Mutating a minibinder against a Tolumonas response regulator

The target is a response regulator from Tolumonas.

Target sequence: MTPYEENGITGQNCLEHILVVDDIPTNLRLAKAFLNGGGYQNIYLESDPVRVSEWLNSVDINLLILDLSMPQKDGISLFVELQNEFGERLPPVIFLTALHDDSWRIQAMELGAKAFITKPFDQTKMLSCISEILNSTT

Starting binder, the first incumbent: SLRDRIQRLWEQYLRVQTALYAELLELRQRGLSSPDNPQAQAVFRRGLRKLLAVFNPMEAALNALRRADQQ

Modelled complex:
Amino acid sequence: MTPYEENGITGQNCLEHILVVDDIPTNLRLAKAFLNGGGYQNIYLESDPVRVSEWLNSVDINLLILDLSMPQKDGISLFVELQNEFGERLPPVIFLTALHDDSWRIQAMELGAKAFITKPFDQTKMLSCISEILNSTT
Amino acid sequence: SLRDRIQRLWEQYLRVQTALYAELLELRQRGLSSPDNPQAQAVFRRGLRKLLAVFNPMEAALNALRRADQQ
Repeated sequence: MTPYEENGITGQNCLEHILVVDDIPTNLRLAKAFLNGGGYQNIYLESDPVRVSEWLNSVDINLLILDLSMPQKDGISLFVELQNEFGERLPPVIFLTALHDDSWRIQAMELGAKAFITKPFDQTKMLSCISEILNSTT
Repeated sequence: SLRDRIQRLWEQYLRVQTALYAELLELRQRGLSSPDNPQAQAVFRRGLRKLLAVFNPMEAALNALRRADQQ
């Protein structure tokens, strides 16, 4: 269940459940490809922000990844709504975005996001960030 | 390198996405952004085709990188 990695790096069980929310289908497939590269297998893709609550109620999601640039509902607004609904049950949240505006980053982090990652990103660095978050949230 | 190619494709992908969102924003400012509006649907469909054209080679490169790292 905890796979051994050589060089003393301990890998976590790759059965973590990750929900990715983005209204562009190719963004979802790209995120899945990046996550598969890190050994994550239980990846749920959602293009409709109103269905996120259904996922959180039906699957034990360990990490929620939100894209801020969704035209119908921005990720900050969704994050606030989910915090109000789930409180302490809400899994860790990270944002992935093409937006370079520091005010969005500051706002997300003040609201309690675990990370704010701007695109384009180094896949290895993103995966290390995710692993760190998943290991530290108990 | 494969990582450099992925980086360049990623940057191209994001430029295409930014252009798409700029077009959708312009339509919203003109009151033409309803999901049922044919012009908005055409803009979105055209944008998705452009994104897919960059996505396909990028996905292939990501899969090749994963295979190389596993070897």

All structures and outcomes here are computed predictions, with no experimental check.

Step 1. Is the binder predicted to be worse than the incumbent after W10Y+R66A? Its W10, in helix 1, rests against target L30, F34, K119, P120 and F121, while R66, in helix 2, has no lasting contact.

Result: Yes, it is predicted to bind far worse, and no reliable complex emerges. Shrinking the well-connected tryptophan is the likelier cause, though neither mutation is tested alone. The incumbent stays.

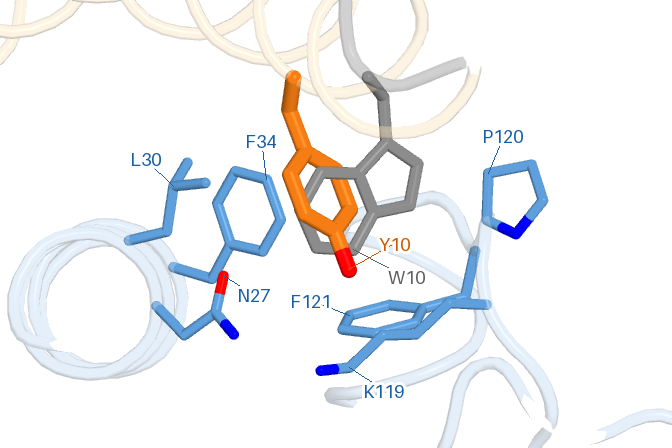
W10Y near target L30, F34 and F121, with the old side chain gray, the new one orange and target residues blue. Dashes in these pictures mark polar contacts in a single prediction; only those that persist from model to model count as bonds in the text.

Step 2. How is the L48D variant expected to bind compared with the incumbent? Binder L48, in helix 2, touches target P25.

Result: It is expected to bind more tightly, and L48D is kept. Aspartate retains that contact and hydrogen bonds to the backbone and side chain of target T26. A carboxylate probably suits this spot because the start of a helix exposes backbone NH groups.

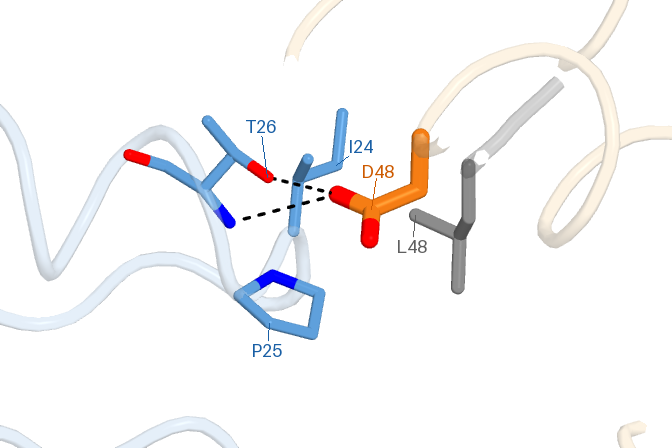
L48D beside target I24, P25 and T26.

Step 3. What happens to predicted affinity when L62M is introduced? Binder L62, in helix 2, leans on target F34.

Result: Predicted affinity rises, and L62M is carried forward. Methionine touches the same ring, while binder F55 gains contact with target A33. The flexible, unbranched side chain may let this region settle more snugly.

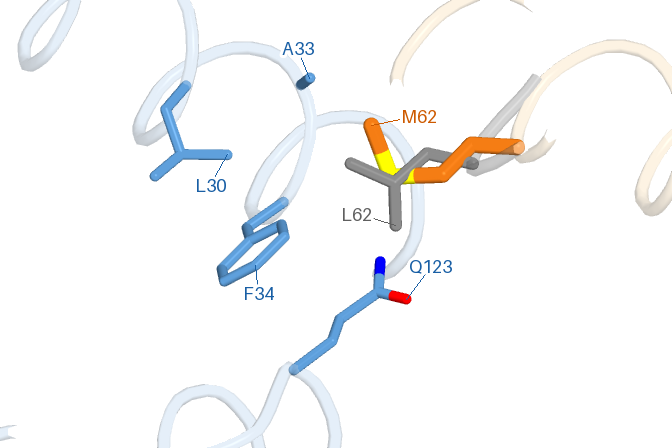
L62M near target L30, A33 and F34.

Step 4. Is the binder modelled as worse after M62I, which replaces the methionine lying against target F34?

Result: Yes, modelled binding is worse, so M62 stays. Isoleucine still reaches the ring, but binder F55 leaves target A33 and binder Y21 loses a hydrogen bond to target D67. With leucine and isoleucine both trailing methionine, branching seems to fit poorly here.

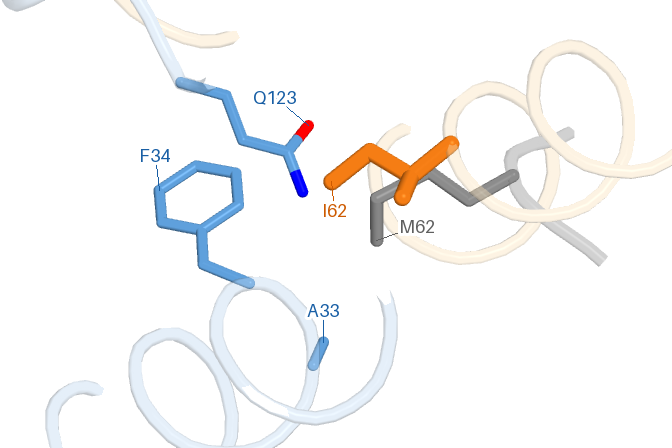
M62I near target A33, F34 and Q123.

Step 5. How does predicted binding of F44V+L51W compare with the incumbent's? In binder helix 2, F44 touches target D23, I24 and P71, and L51 touches target T26.

Result: Predicted binding is far weaker, with no dependable placement on the target, and the pair is dropped. Tryptophan may crowd the interface, or valine may leave a gap.

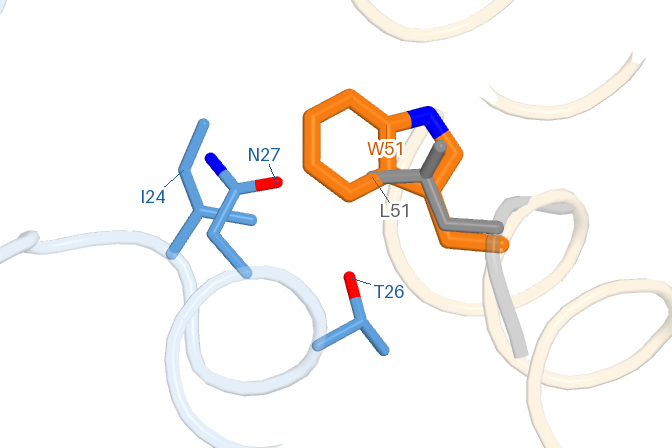
L51W near target I24, T26 and N27.

Step 6. What does Y21L do to computed affinity? Binder Y21, in helix 1, contacts target I24, S69 and A98 and hydrogen bonds to target N27 and D67.

Result: Computed affinity holds about steady, and Y21 stays. Leucine keeps only target S69, while binder F44 gains target P25 and binder M58 gains target L30. That packing may offset the lost hydrogen bonds.

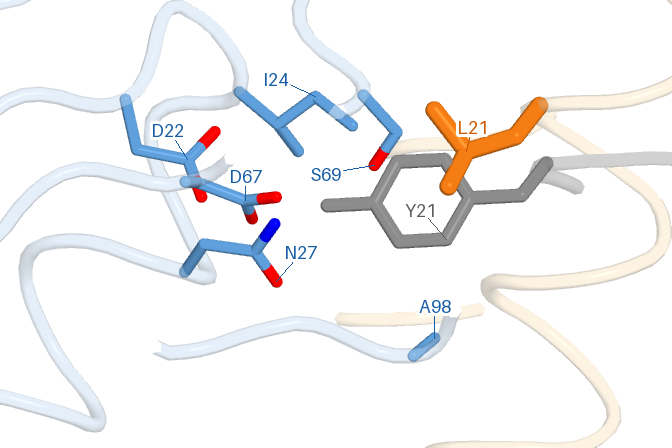
Y21L among target N27, D67, S69 and A98.

Step 7. Is the binder expected to be worse after L51F, which replaces the leucine resting on target T26?

Result: Yes, it is expected to bind far worse, and L51 stays. No trustworthy complex appears. Both variants with an aromatic ring here fare badly, suggesting that there is too little room for one.

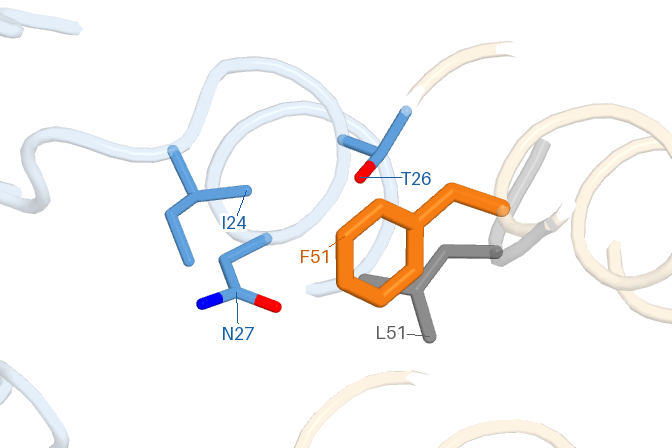
L51F near target I24, T26 and N27.

Step 8. How is Y13W predicted to bind relative to the incumbent? Binder Y13, in helix 1, touches target T26 and L30 and hydrogen bonds to the target's T26 and N27 backbone and N27 side chain.

Result: It is predicted to bind more weakly, so Y13 stays. Tryptophan touches all three residues but forms none of those bonds, which suggests that the tyrosine hydroxyl matters.

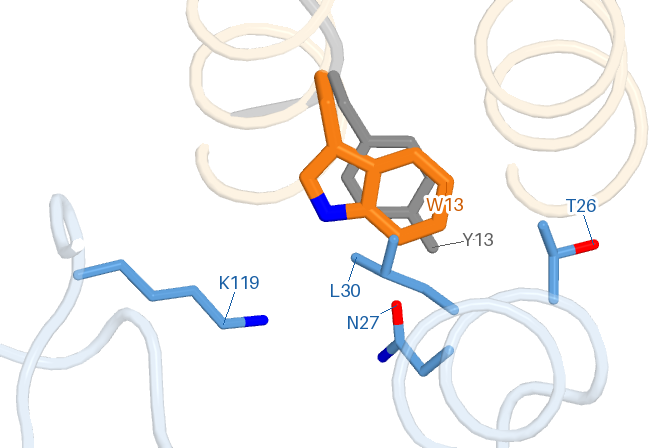
Y13W beside target T26, N27 and L30.

Step 9. What happens to modelled affinity with L14I+D48M? Binder L14, in helix 1, touches target K119 and P120, while binder D48 touches target P25 and hydrogen bonds to target T26.

Result: Modelled affinity falls, and the incumbent stays. Isoleucine keeps both partners, whereas methionine touches only target I24. Losing the aspartate's hydrogen bonds is the likelier cause, although the mutations are not separated.

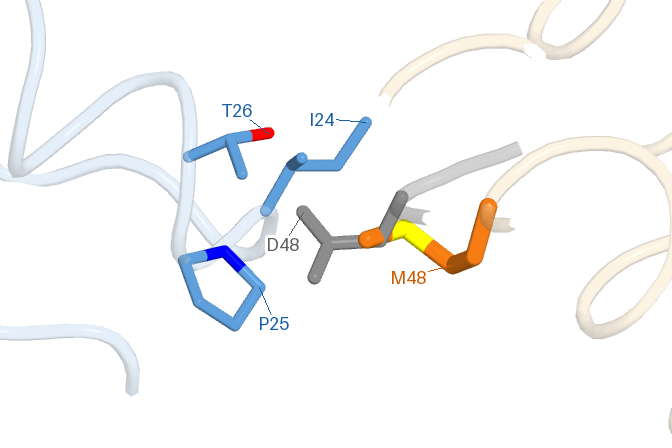
D48M beside target I24, P25 and T26.

Step 10. Is the binder predicted to be worse after L14A+F44K? Its L14 lies against target K119 and P120, and its F44 against target D23, I24 and P71.

Result: No, it is predicted to bind better, and both mutations are kept. Alanine retains both contacts, while lysine touches target I24 and forms a salt bridge with target D23. Binder W10, M58 and M62 also gain contacts. Charge pairing, a closer fit around the small alanine, or both could explain the gain.

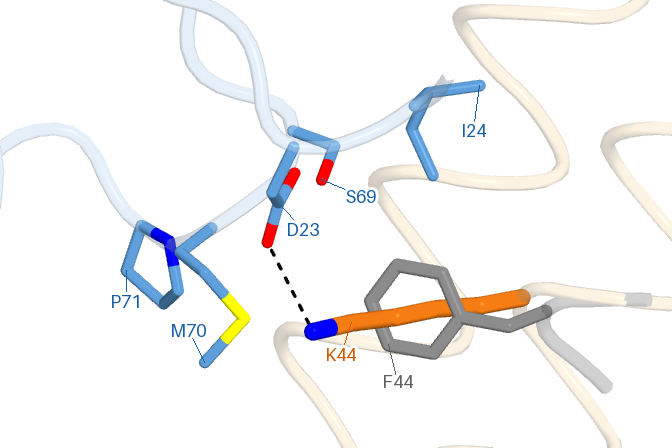
F44K near target D23, I24 and P71.

Step 11. How does computed binding of D69E compare with the incumbent's? Binder D69, late in helix 2, has no persistent target contact.

Result: Computed binding is about the same, and D69 stays. Glutamate carries the same charge and likewise finds no partner.

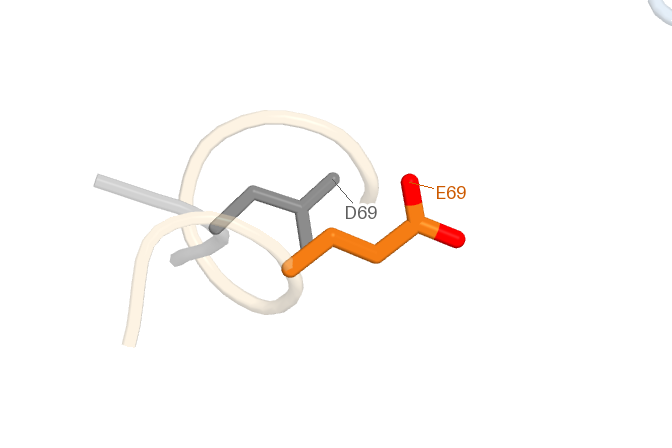
D69E, with no target residue close enough to draw.

Step 12. What happens to expected affinity when L20H is introduced? Binder L20, in helix 1, sits against target I24.

Result: Expected affinity falls, so L20 stays. Histidine only grazes that isoleucine, and binder K44 loses its salt bridge. A polar ring probably covers this hydrophobic side chain less well than leucine does.

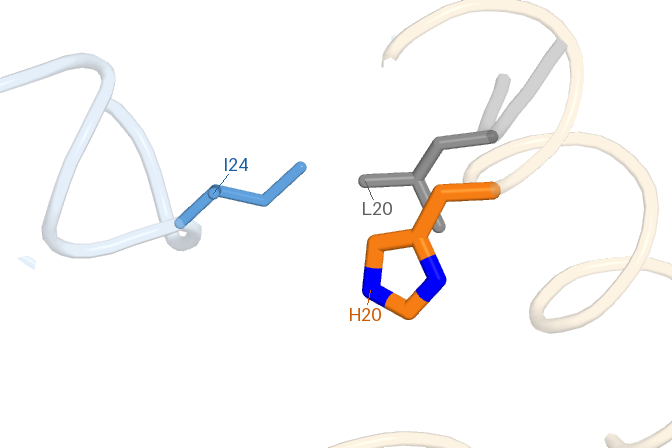
L20H beside target I24.

Step 13. Is the binder modelled as worse after R28K? Its R28, in helix 1, touches target P71 and forms a salt bridge with target D74.

Result: No, modelled binding is about the same, and R28 stays. Lysine hardly reaches either partner, so these contacts appear to contribute little.

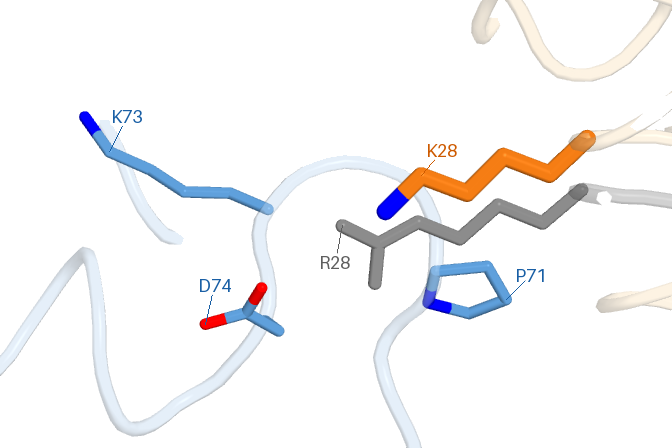
R28K near target P71, K73 and D74.

Step 14. How is L24F expected to bind compared with the incumbent? Binder L24, in helix 1, makes no consistent contact with the target.

Result: It is expected to bind much as the incumbent does, and is not kept. Phenylalanine reaches target I24 and P71, but binder K44 trades its salt bridge with target D23 for a hydrogen bond to that residue's backbone. The changes may cancel.

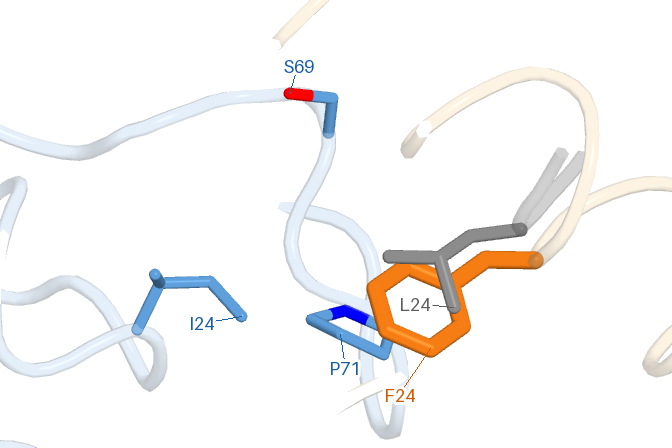
L24F near target I24, S69 and P71.

Step 15. What does T18F do to predicted affinity? Binder T18, in helix 1, just brushes target A98.

Result: Predicted affinity holds roughly steady, and T18 stays. Phenylalanine makes the same faint contact, so its bulk apparently adds no useful packing.

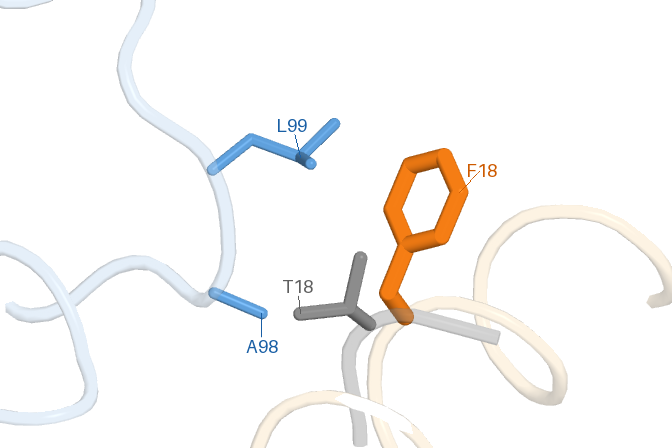
T18F near target A98 and L99.

Step 16. Is the binder predicted to be worse after W10F+F55D? Its W10 contacts target L30, K119, P120 and F121, also hydrogen bonding to the F121 backbone. Its F55, in helix 2, covers target T26, R29 and L30.

Result: Yes, it is predicted to bind far worse, and the pair is dropped. The bound arrangement becomes uncertain. Phenylalanine lacks tryptophan's reach and ring NH, and aspartate would put charge beside target L30, so either could be responsible.

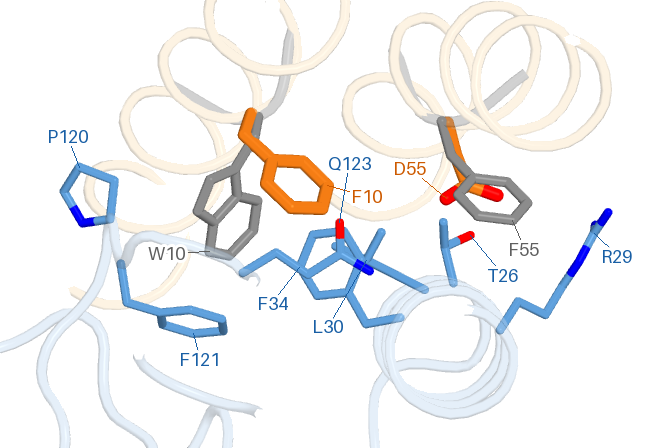
W10F+F55D laid onto the incumbent's pose, near target T26, R29, L30 and F121.

Step 17. How does modelled binding of L25E compare with the incumbent's? Binder L25, in helix 1, has no regular partner on the target.

Result: Modelled binding is tighter, and L25E is kept. Glutamate only skims target L99, which does not explain the gain. The effect may be indirect: target K119 now hydrogen bonds to binder Y21 instead of Q17, and binder W10 reaches target D122.

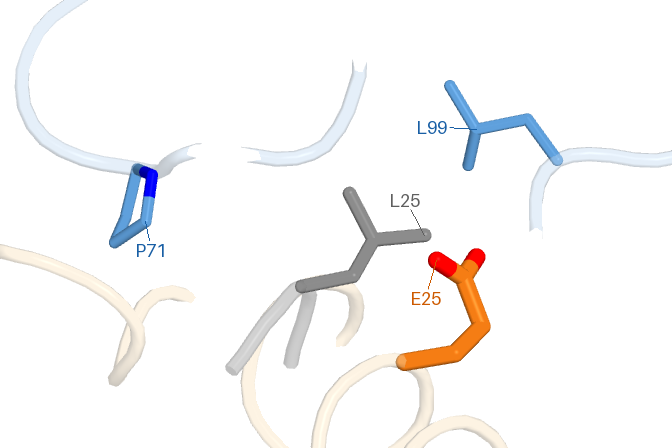
L25E near target P71 and L99.

Step 18. What happens to computed affinity with Q41V? Binder Q41, in helix 2, makes no sustained target contact.

Result: Computed affinity holds about steady, and Q41 stays. Valine also finds no partner, as would be expected away from the interface.

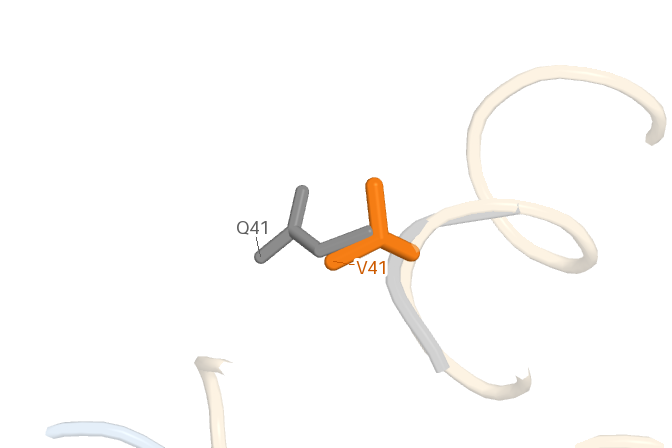
Q41V, with no target residue near enough to show.

Step 19. Is the binder expected to be worse after Y21F+E25K? Its Y21 hydrogen bonds to target N27 and K119 and rests against target A98 and K119, while its E25 skims target L99.

Result: Yes, it is expected to bind worse, and the incumbent stays. Phenylalanine loses both bonds and shifts to target S69 and L99, while lysine has no lasting contact. Since Y21L is tolerated in step 6, the missing hydroxyl may not be the whole cause, and the charge reversal could matter.

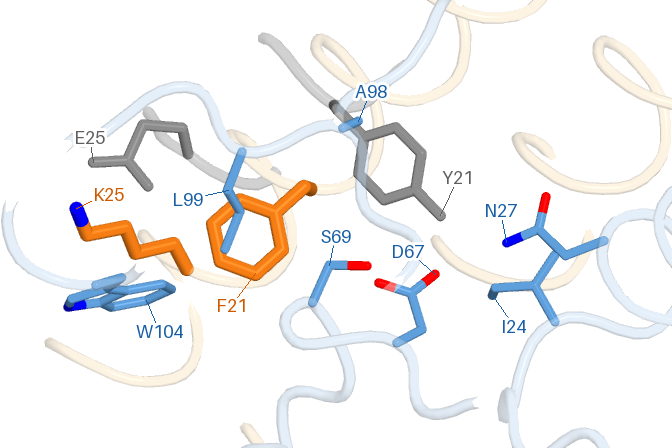
Y21F+E25K near target N27, S69, A98 and L99.

The best design overall carries L14A+L25E+F44K+L48D+L62M and is predicted to bind far better than the starting binder.

Its sequence: SLRDRIQRLWEQYARVQTALYAELEELRQRGLSSPDNPQAQAVKRRGDRKLLAVFNPMEAAMNALRRADQQ

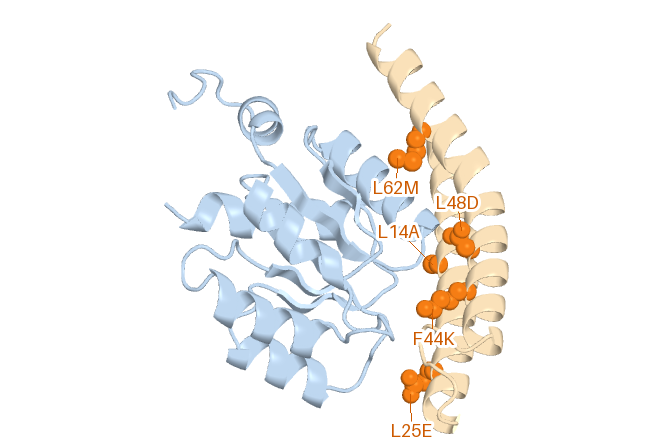
The final complex, with the target pale blue, the binder pale orange and side chains that differ from the start as orange spheres.

The predictions favor a binder that covers the target's L30, A33 and F34 surface with hydrophobic side chains: tryptophan at binder position 10, phenylalanine at 55 and methionine at 58 and 62. They also favor leucine at 20 against target I24 and at 51 against target T26. The preferred polar pairings are binder Y13 with target T26 and N27, and binder D48 with target T26. Lysine at 44, facing target D23, is favored together with alanine at 14, and glutamate at 25 helps for unclear reasons. Binder Q17 and E59 pair with target N27 and R29 respectively, but like M58 they are never varied.

The predictions argue against aromatic bulk at binder position 51, branching at 62, tryptophan at 13 and histidine at 20. Smaller rings at 10, aspartate at 55, methionine at 48 and Y21F+E25K also look unfavorable, although that evidence comes only from paired mutations.